# Mutating a minibinder against an Ohtaekwangia addiction module component

The target was an addiction module component of the TIGR02574 family, from Ohtaekwangia.

Target sequence: MKRLNTQEWSLIKRYLKAETSQQDLAKLDILWAENPSLKSEVDQLSDKLPLPSLDEFDATRAFEKLHNRFKREDLI

Starting binder: SFEKADKALEEFEKLLKSGASEDEIDKAIDKVVDEFTKVVEQELKAMPNVAYAEDRIVKKIKDELLSLLKRVKKRGIENLKEALN

The two are predicted to dock like this:
């Protein structure tokens, strides 16, 4: 595995913090392609990080609506 | 889009209210979870800033949905028994 320079490490740090821009993500795609195992290693480090906020997910809102629907129908 | 997940959910509720076998209801639960998981995965592709936690997000939502549907199954069976007596 090649050594990563300071700019590449900064990019990974922003990725782990969920602070990447669209341009950053394009650069990350290149970095992953150049270092096939690196994404897996970085994602393993992310297991120690808190989950990002999920409030903006359509799936989260759909789940909440579903839960409320079942409650109204006396199914929970 | 949630269309396939909604259709799977309608089938689950239909089977539950009709008193289908537990095996049929469990298969319908699995189908709902599968279709909902596909929607979550598609949504995550549109939100690359959360890519570092993709597997954890999918697992969390999948586990919560499965837990919910199992509770709904149990309550729905109880409700049907009460309605028959």
């Amino acid at each position: 595995m090649k050594r990563l320079n300071t700019q590449e490490w900064s990019l990974i740090k922003r990725y782990l913090k969920a602070e990447t821009s669209q341009q950053d993500l394009a650069k990350l795609d290149i970095l992953w392609a150049e270092n096939p195992s690196l994404k897996s290693e970085v994602d393993q480090l992310s297991d120690k990080l808190p989950l990002p906020s999920l409030d903006e997910f359509d799936a989260t809102r759909a789940f909440e609506k579903l839960h409320n629907r079942f409650k109204r129908e006396d199914l929970i | 889009s949630f269309e396939k997940a909604d259709k799977a959910l309608e089938e689950f509720e239909k089977l539950l209210k009709s008193g289908a076998s537990e095996d049929e209801i469990d298969k319908a639960i699995d189908k709902v979870v599968d279709e909902f998981t596909k929607v979550v995965e598609q949504e995550l592709k549109a939100m690359p800033n959360v890519a570092y936690a993709e597997d954890r997000i999918v697992k969390k939502i999948k586990d919560e949905l499965l837990s919910l549907l199992k509770r709904v199954k149990k309550r729905g069976i109880e409700n049907l028994k009460e309605a028959l007596n």

All structures and binding effects here were computed rather than measured, and they may be mistaken.

## Helix 2, helix 3 and the target's phenylalanines

Step 1 mutated the starting binder, the first incumbent, with F2->H, V50->I and L68->I. F2 had rested on target D58, A59 and A62, V50 on target P52, and L68 among target F63, H67, F70 and I76. Predicted binding was weaker. The variant could not be placed reliably, leaving its contacts unknown. Isoleucine branches closer to the backbone than leucine and may have fitted poorly at 68, but no mutation was tested alone.

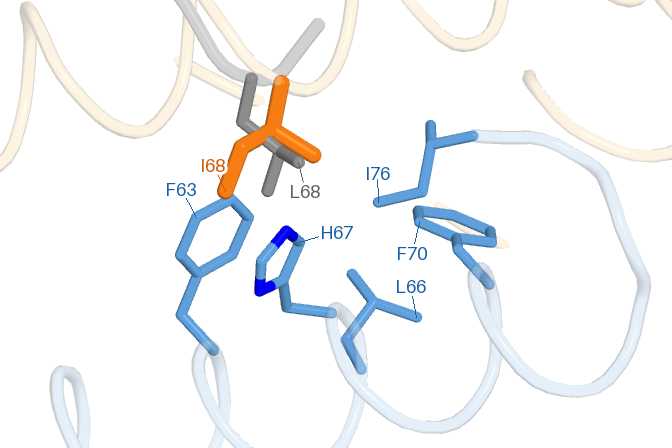
Binder L68->I beside target F63, H67, F70 and I76, with the old side chain gray, the new one orange and target residues blue. Only one of the repeated predictions is pictured each time, with dashes for its possible hydrogen bonds; some don't hold up in repeat predictions, and the text doesn't count them.

Step 2 made E43->G and L44->I in helix 2. Both original residues had touched target F57, and E43 had also hydrogen-bonded to the backbone of target D58 and A59. The result was a predicted loss, with no dependable model of the complex. Glycine has no side chain to make those bonds and tends to loosen helices, either of which could have contributed.

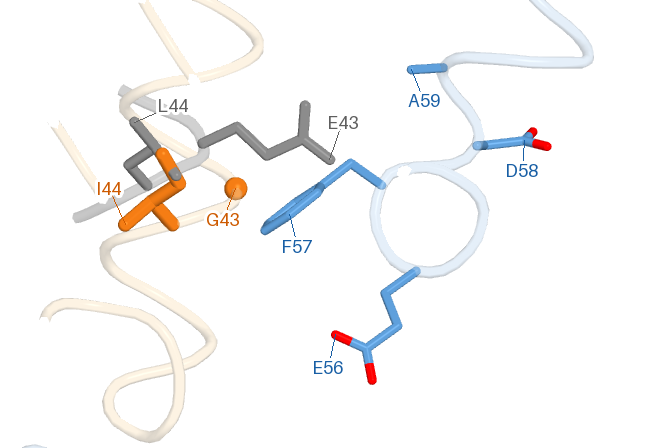
Binder E43->G and L44->I near target E56, F57, D58 and A59.

Step 3 combined M47->I, L68->W and V72->L. M47 had lain against target F57, L68 against the target cluster around F63 and F70, and V72 against target F70 and L75. This variant was expected to be a weaker binder, and its position was uncertain. Enlarging side chains on adjacent turns of helix 3 may have crowded target F70.

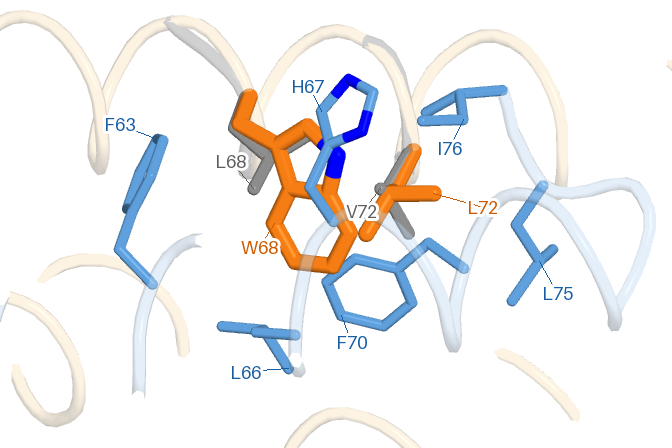
Binder L68->W and V72->L, superimposed beside target F63, F70, L75 and I76.

Step 4 introduced F36->Y, E43->H and A51->K. F36 had contacted target A59, A62 and F63, E43 had bonded to the target backbone, and A51 had lacked a steady partner. Binding was predicted to weaken, and no clear arrangement emerged. Plausible causes included a hydroxyl forced into a nonpolar patch and the removal of the glutamate.

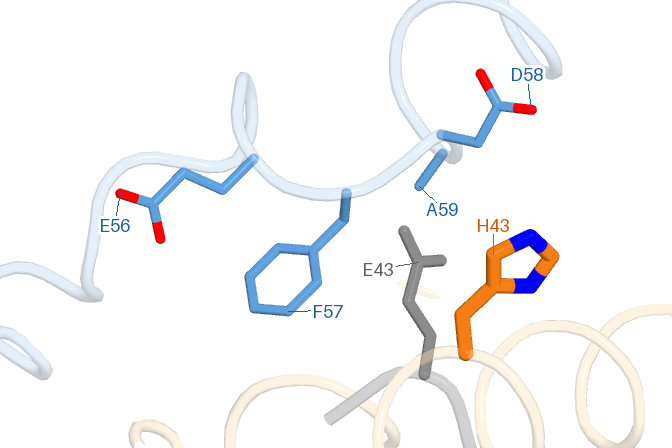
Binder E43->H with target E56, F57, D58 and A59.

Step 5 replaced two acids through E13->V and E43->A. E13 had formed a salt bridge with target R69 and touched target F70, while sitting near target E73. E43 had likewise made its backbone bonds close to another acid, target D58. A predicted loss followed. The new contacts were unresolved, but the glutamates' interactions probably outweighed any relief from charge repulsion.

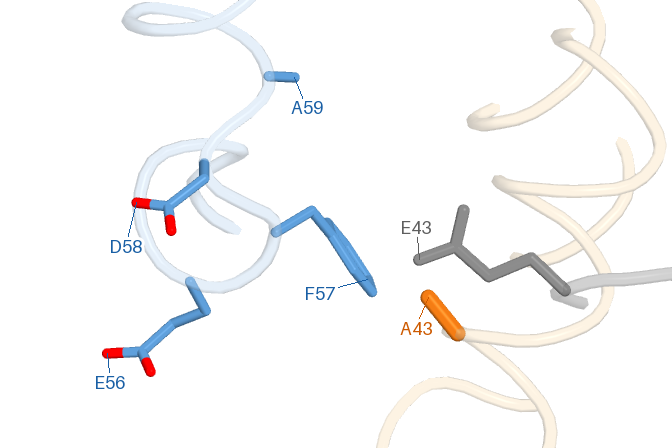
Binder E43->A beside target F57, D58 and A59.

## The binder loop and the far end of helix 3

Step 6 tested N49->G, Y52->R and L68->A. N49 had hydrogen-bonded to target T20, Y52 had nestled against target Y15, A18 and S46, and L68 had reached target F63 and F70. Predicted binding was weaker, without a trustworthy structure. Giving up both a ring and a leucine may have stripped packing from distant parts of the interface at once.

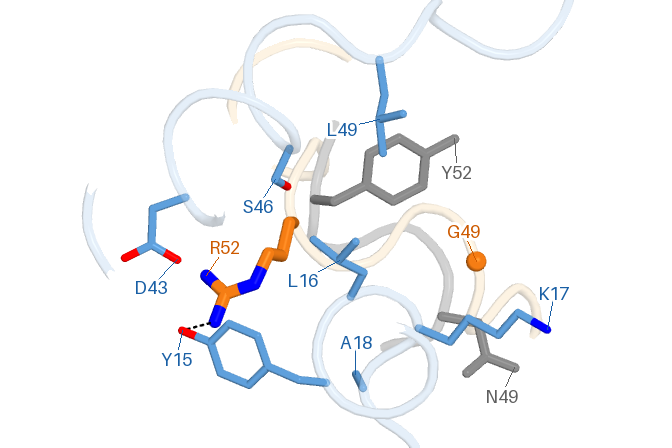
Binder Y52->R and N49->G near target Y15, A18, S46 and L49.

Step 7 paired N49->K with V72->Q, replacing the asparagine bonded to target T20 and the valine lying on target F70 and L75. The design was expected to be a weaker binder. Its placement was unclear, so contacts could not show which mutation mattered.

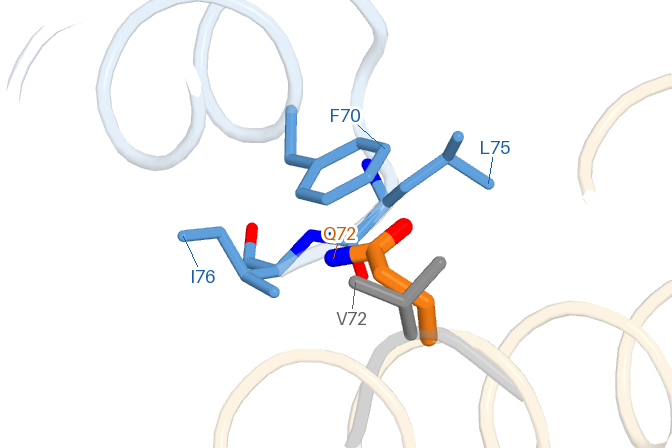
Binder V72->Q, superimposed beside target F70, L75 and I76.

Step 8 paired N49->K with V72->A, again changing the partners of target T20 and of target F70 and L75. Predicted binding was stronger, and both mutations were carried forward in a new incumbent. K49 had no steady contact, and A72 touched only target F70. Elsewhere, binder R71 gained packing against target I76, while binder Y52 lost its packing against target S46.

Steps 7 and 8 differed only at position 72, so alanine was favored over glutamine there. A small, nonpolar side chain may have let helix 3 settle against the target. The gain over the starting design still could not be assigned to either mutation alone.

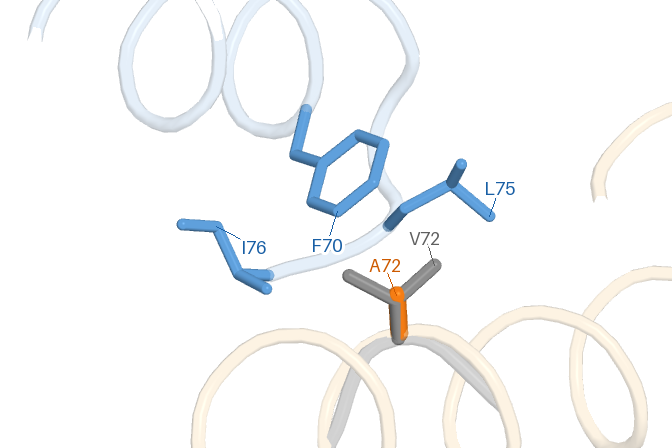
Binder V72->A, superimposed beside target F70, L75 and I76.

## Along the face of helix 3

Step 9 applied E54->G, L65->V and L69->G to this incumbent. E54 had made no lasting contact, whereas L65 had leaned on target F63 and L69 on target F70. The predicted loss was large, and the complex could not be modelled with confidence. Trimming the leucines probably uncovered the target's rings, and the glycines may have destabilized the helix.

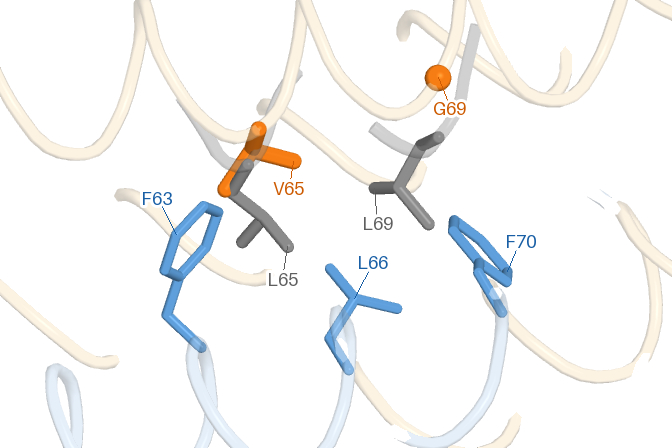
Binder L65->V and L69->G facing target F63, L66 and F70.

Step 10 made E54->W, R56->V and A72->L. E54 had no regular partner, R56 had hydrogen-bonded to the backbone of target S46 and L49, and A72 had met target F70. Predicted binding was much weaker, with no settled geometry. Valine has neither arginine's reach nor its hydrogen-bond donors, a likely cost, though extra bulk at 54 or 72 could also have hurt.

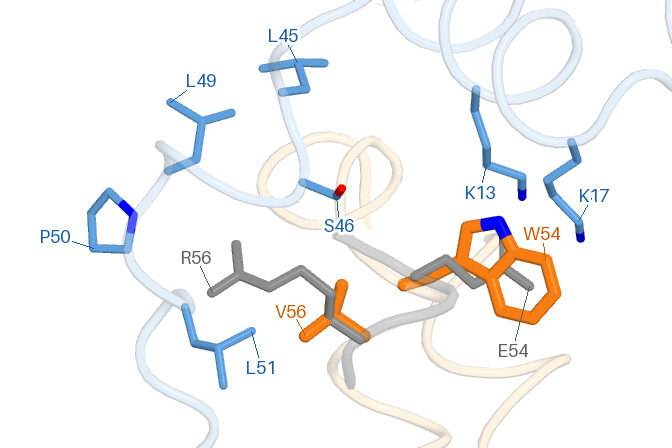
Binder R56->V and E54->W, superimposed near target K13, K17, S46, L49 and L51.

In step 11, the mutations were L44->I and K60->G. L44 had touched target F57, and K60 target L51. Predicted binding was essentially unchanged, and the incumbent stayed. I44 still reached target F57, G60 made no steady contact, and binder L9 lost touch with target F70. Apparently the lysine contributed little. The tolerance of I44 here also suggested that E43->G had been the costlier mutation in step 2.

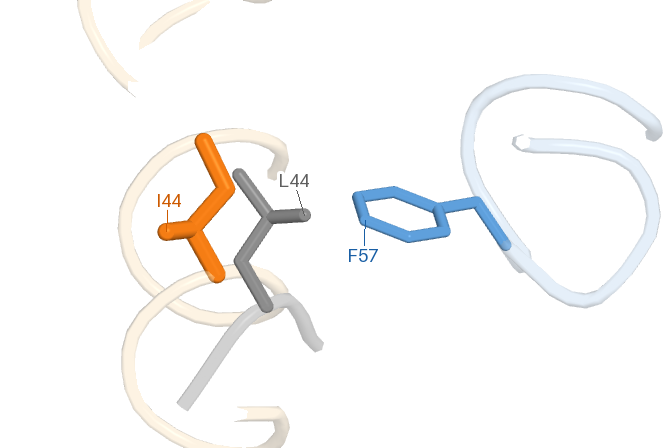
Binder L44->I next to target F57.

Step 12 brought together M47->I, E54->D and R75->Y. M47 had covered target F57, E54 had no stable contact, and R75 had held target D74 by a salt bridge and a bond to its backbone. This was expected to be a much weaker binder, and it could not be positioned reliably. Losing the charge pair was one plausible reason, although M47->I had also been part of the predicted loss in step 3.

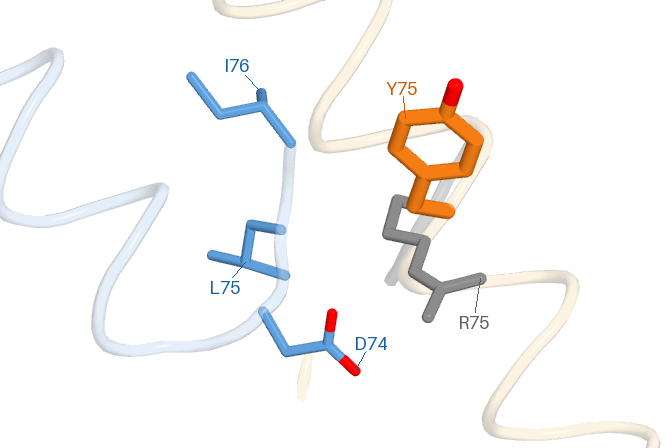
Binder R75->Y, superimposed beside target D74, L75 and I76.

## Helix 1, the loop and their neighbors

Step 13 introduced D6->F, L9->V and V50->Y. D6 had made no steady contact, L9 had lain on target L66, R69 and F70, and V50 on target P52. The predicted gain was large, and all three mutations entered the incumbent.

F6 packed against target A62, K65 and L66, V9 kept the leucine's partners, and Y50 spanned target P52 and F57. Binder E13 picked up packing with target F70, binder P48 met target T20, and the backbone of binder K45 hydrogen-bonded to target Q22. The new rings probably buried nonpolar surface that the shorter residues had left open, though their separate contributions were not isolated.

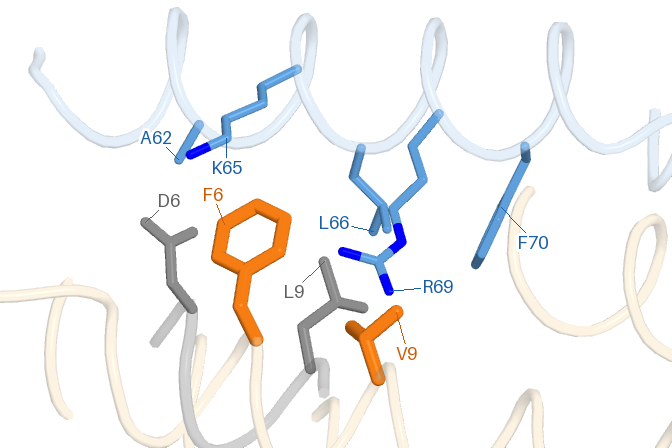
Binder L9->V and D6->F against target A62, K65, L66, R69 and F70.

Step 14 tried E43->Y, Y52->I and A72->T. E43 had bonded to the backbone of target D58 and A59, and A72 had touched target F70. Y52 had packed against target Y15, A18, S46 and L49 and bonded to the backbone of target P50. Binding was predicted to be far weaker, with no credible placement. Lost hydrogen bonds at 43 and 52 could have explained this, as could a branched, polar residue at 72.

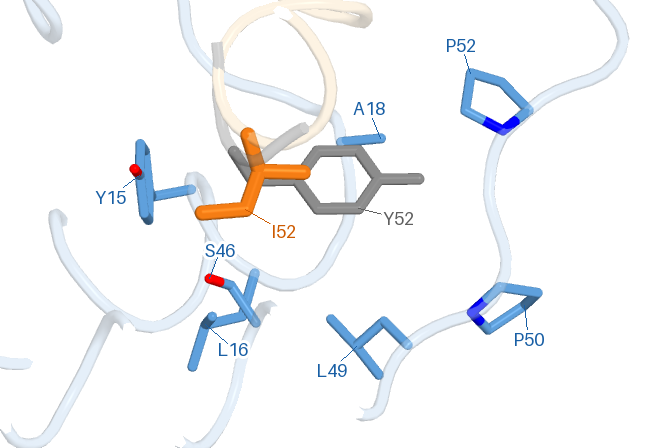
Binder Y52->I, superimposed among target Y15, A18, S46, L49 and P50.

Step 15 combined Y50->F, R56->E and A72->Q. Y50 had rested on target P52 and F57, and A72 on target F70. R56 had bonded to the backbone of target S46, D47 and L49 and formed a salt bridge with that aspartate. A large predicted loss resulted, and the new contacts were uncertain. Glutamate probably suited this acidic, carbonyl-lined site poorly, and glutamine at 72 had already compared badly with alanine.

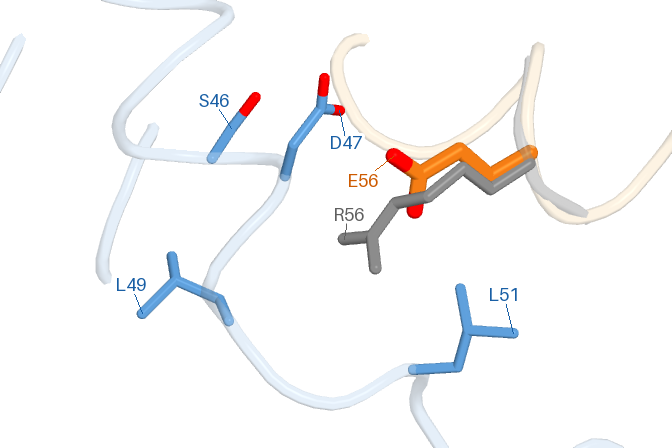
Binder R56->E, superimposed beside target S46, D47, L49 and L51.

Step 16 made F2->S, K49->Y and G76->S. F2 had covered target D58, A59 and A62, and G76 had only grazed target L75. K49 by then touched target A18 and shared a backbone-to-backbone hydrogen bond with target T20. Predicted binding was much weaker. Y49 and S76 kept the earlier contacts, but S2 had no steady partner. Packing also disappeared between binder F6, V9 and R75 and target K65, R69 and D74, respectively. The missing ring at position 2 was the likeliest cause.

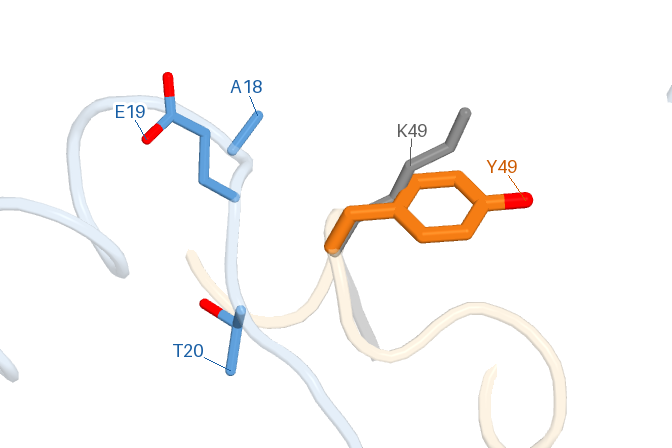
Binder K49->Y alongside target A18, E19 and T20.

Step 17 tested F6->I and A53->M. F6 had sat on target A62, K65 and L66, while A53 had just brushed target L51 and P52. The variant was expected to be a far weaker binder. I6 made no steady contact, and binder K45 and P48 lost contacts along target T20 to Q22. M53 did pack against target L51 and P52, and binder K49 gained a salt bridge to target E56. The pattern suggested that the ring at 6 mattered, though methionine may also have shifted the loop.

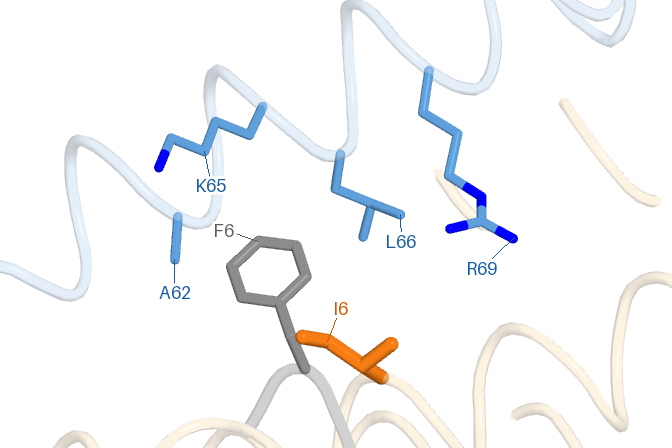
Binder F6->I facing target A62, K65, L66 and R69.

Step 18 introduced K49->R, I57->S and L68->H. K49 had engaged target A18 and T20, I57 target P52 and L54, and L68 target F63, L66, H67, F70 and I76. Predicted binding was weaker. R49 added a salt bridge to target E56, but S57 only skimmed the target. H68 hydrogen-bonded to target H67 while losing target L66 and F70. The new polar interactions apparently did not repay the lost hydrophobic packing.

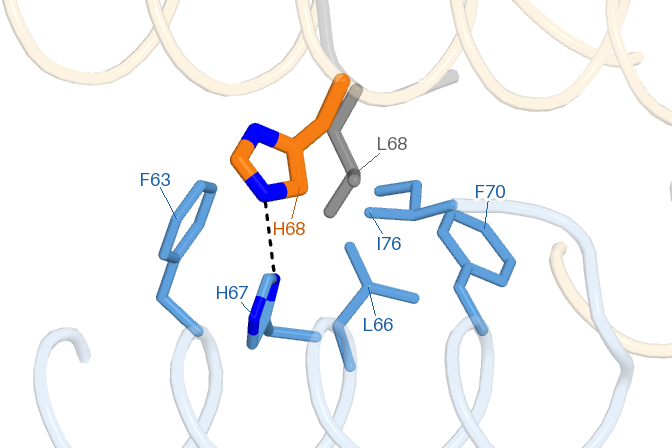
Binder L68->H among target F63, L66, H67, F70 and I76.

## The whole interface

The best design overall came from step 13, with much stronger predicted binding than the start and a confidently modelled interface. It carried D6->F, L9->V, N49->K, V50->Y and V72->A.

Final binder: SFEKAFKAVEEFEKLLKSGASEDEIDKAIDKVVDEFTKVVEQELKAMPKYAYAEDRIVKKIKDELLSLLKRAKKRGIENLKEALN

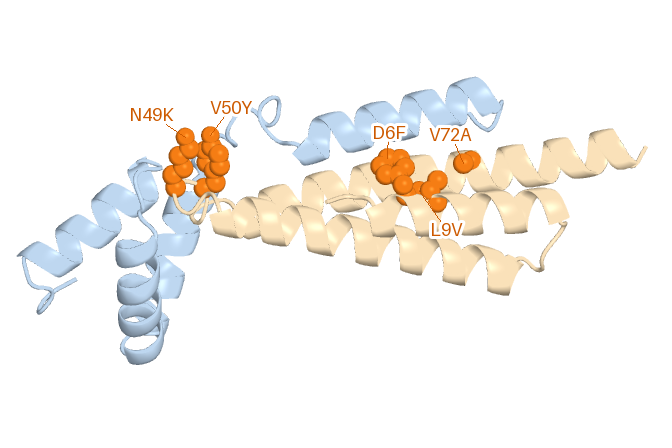
The final complex, with the target pale blue, the binder pale orange and side chains that differ from the start as orange spheres.

The predictions favored broad hydrophobic cover of the target helix bearing A62, F63, L66 and F70. On the binder, that meant aromatic rings at 2, 6 and 36, an aliphatic residue at 9, leucines at 65, 68 and 69, and a small, nonpolar residue at 72. Binder M47, Y50 and I57, with leucine or isoleucine at 44, extended this cover over the target loop from P52 to F57, while binder Y52 supplied a ring beside target Y15.

The favored polar residues had specific partners. Binder E43 and R56 hydrogen-bonded to the target backbone, and binder E13, R56 and R75 paired with target R69, D47 and D74, respectively. The side chain at binder position 60 appeared dispensable.

Because mutations came in groups, most of these preferences remained inferences, with alanine over glutamine at 72 the cleanest comparison. Taken together, the predictions argued against removing the binder's rings, putting bulky or polar residues at 72, replacing E43 or R56, or trading hydrophobic packing for new polar contacts.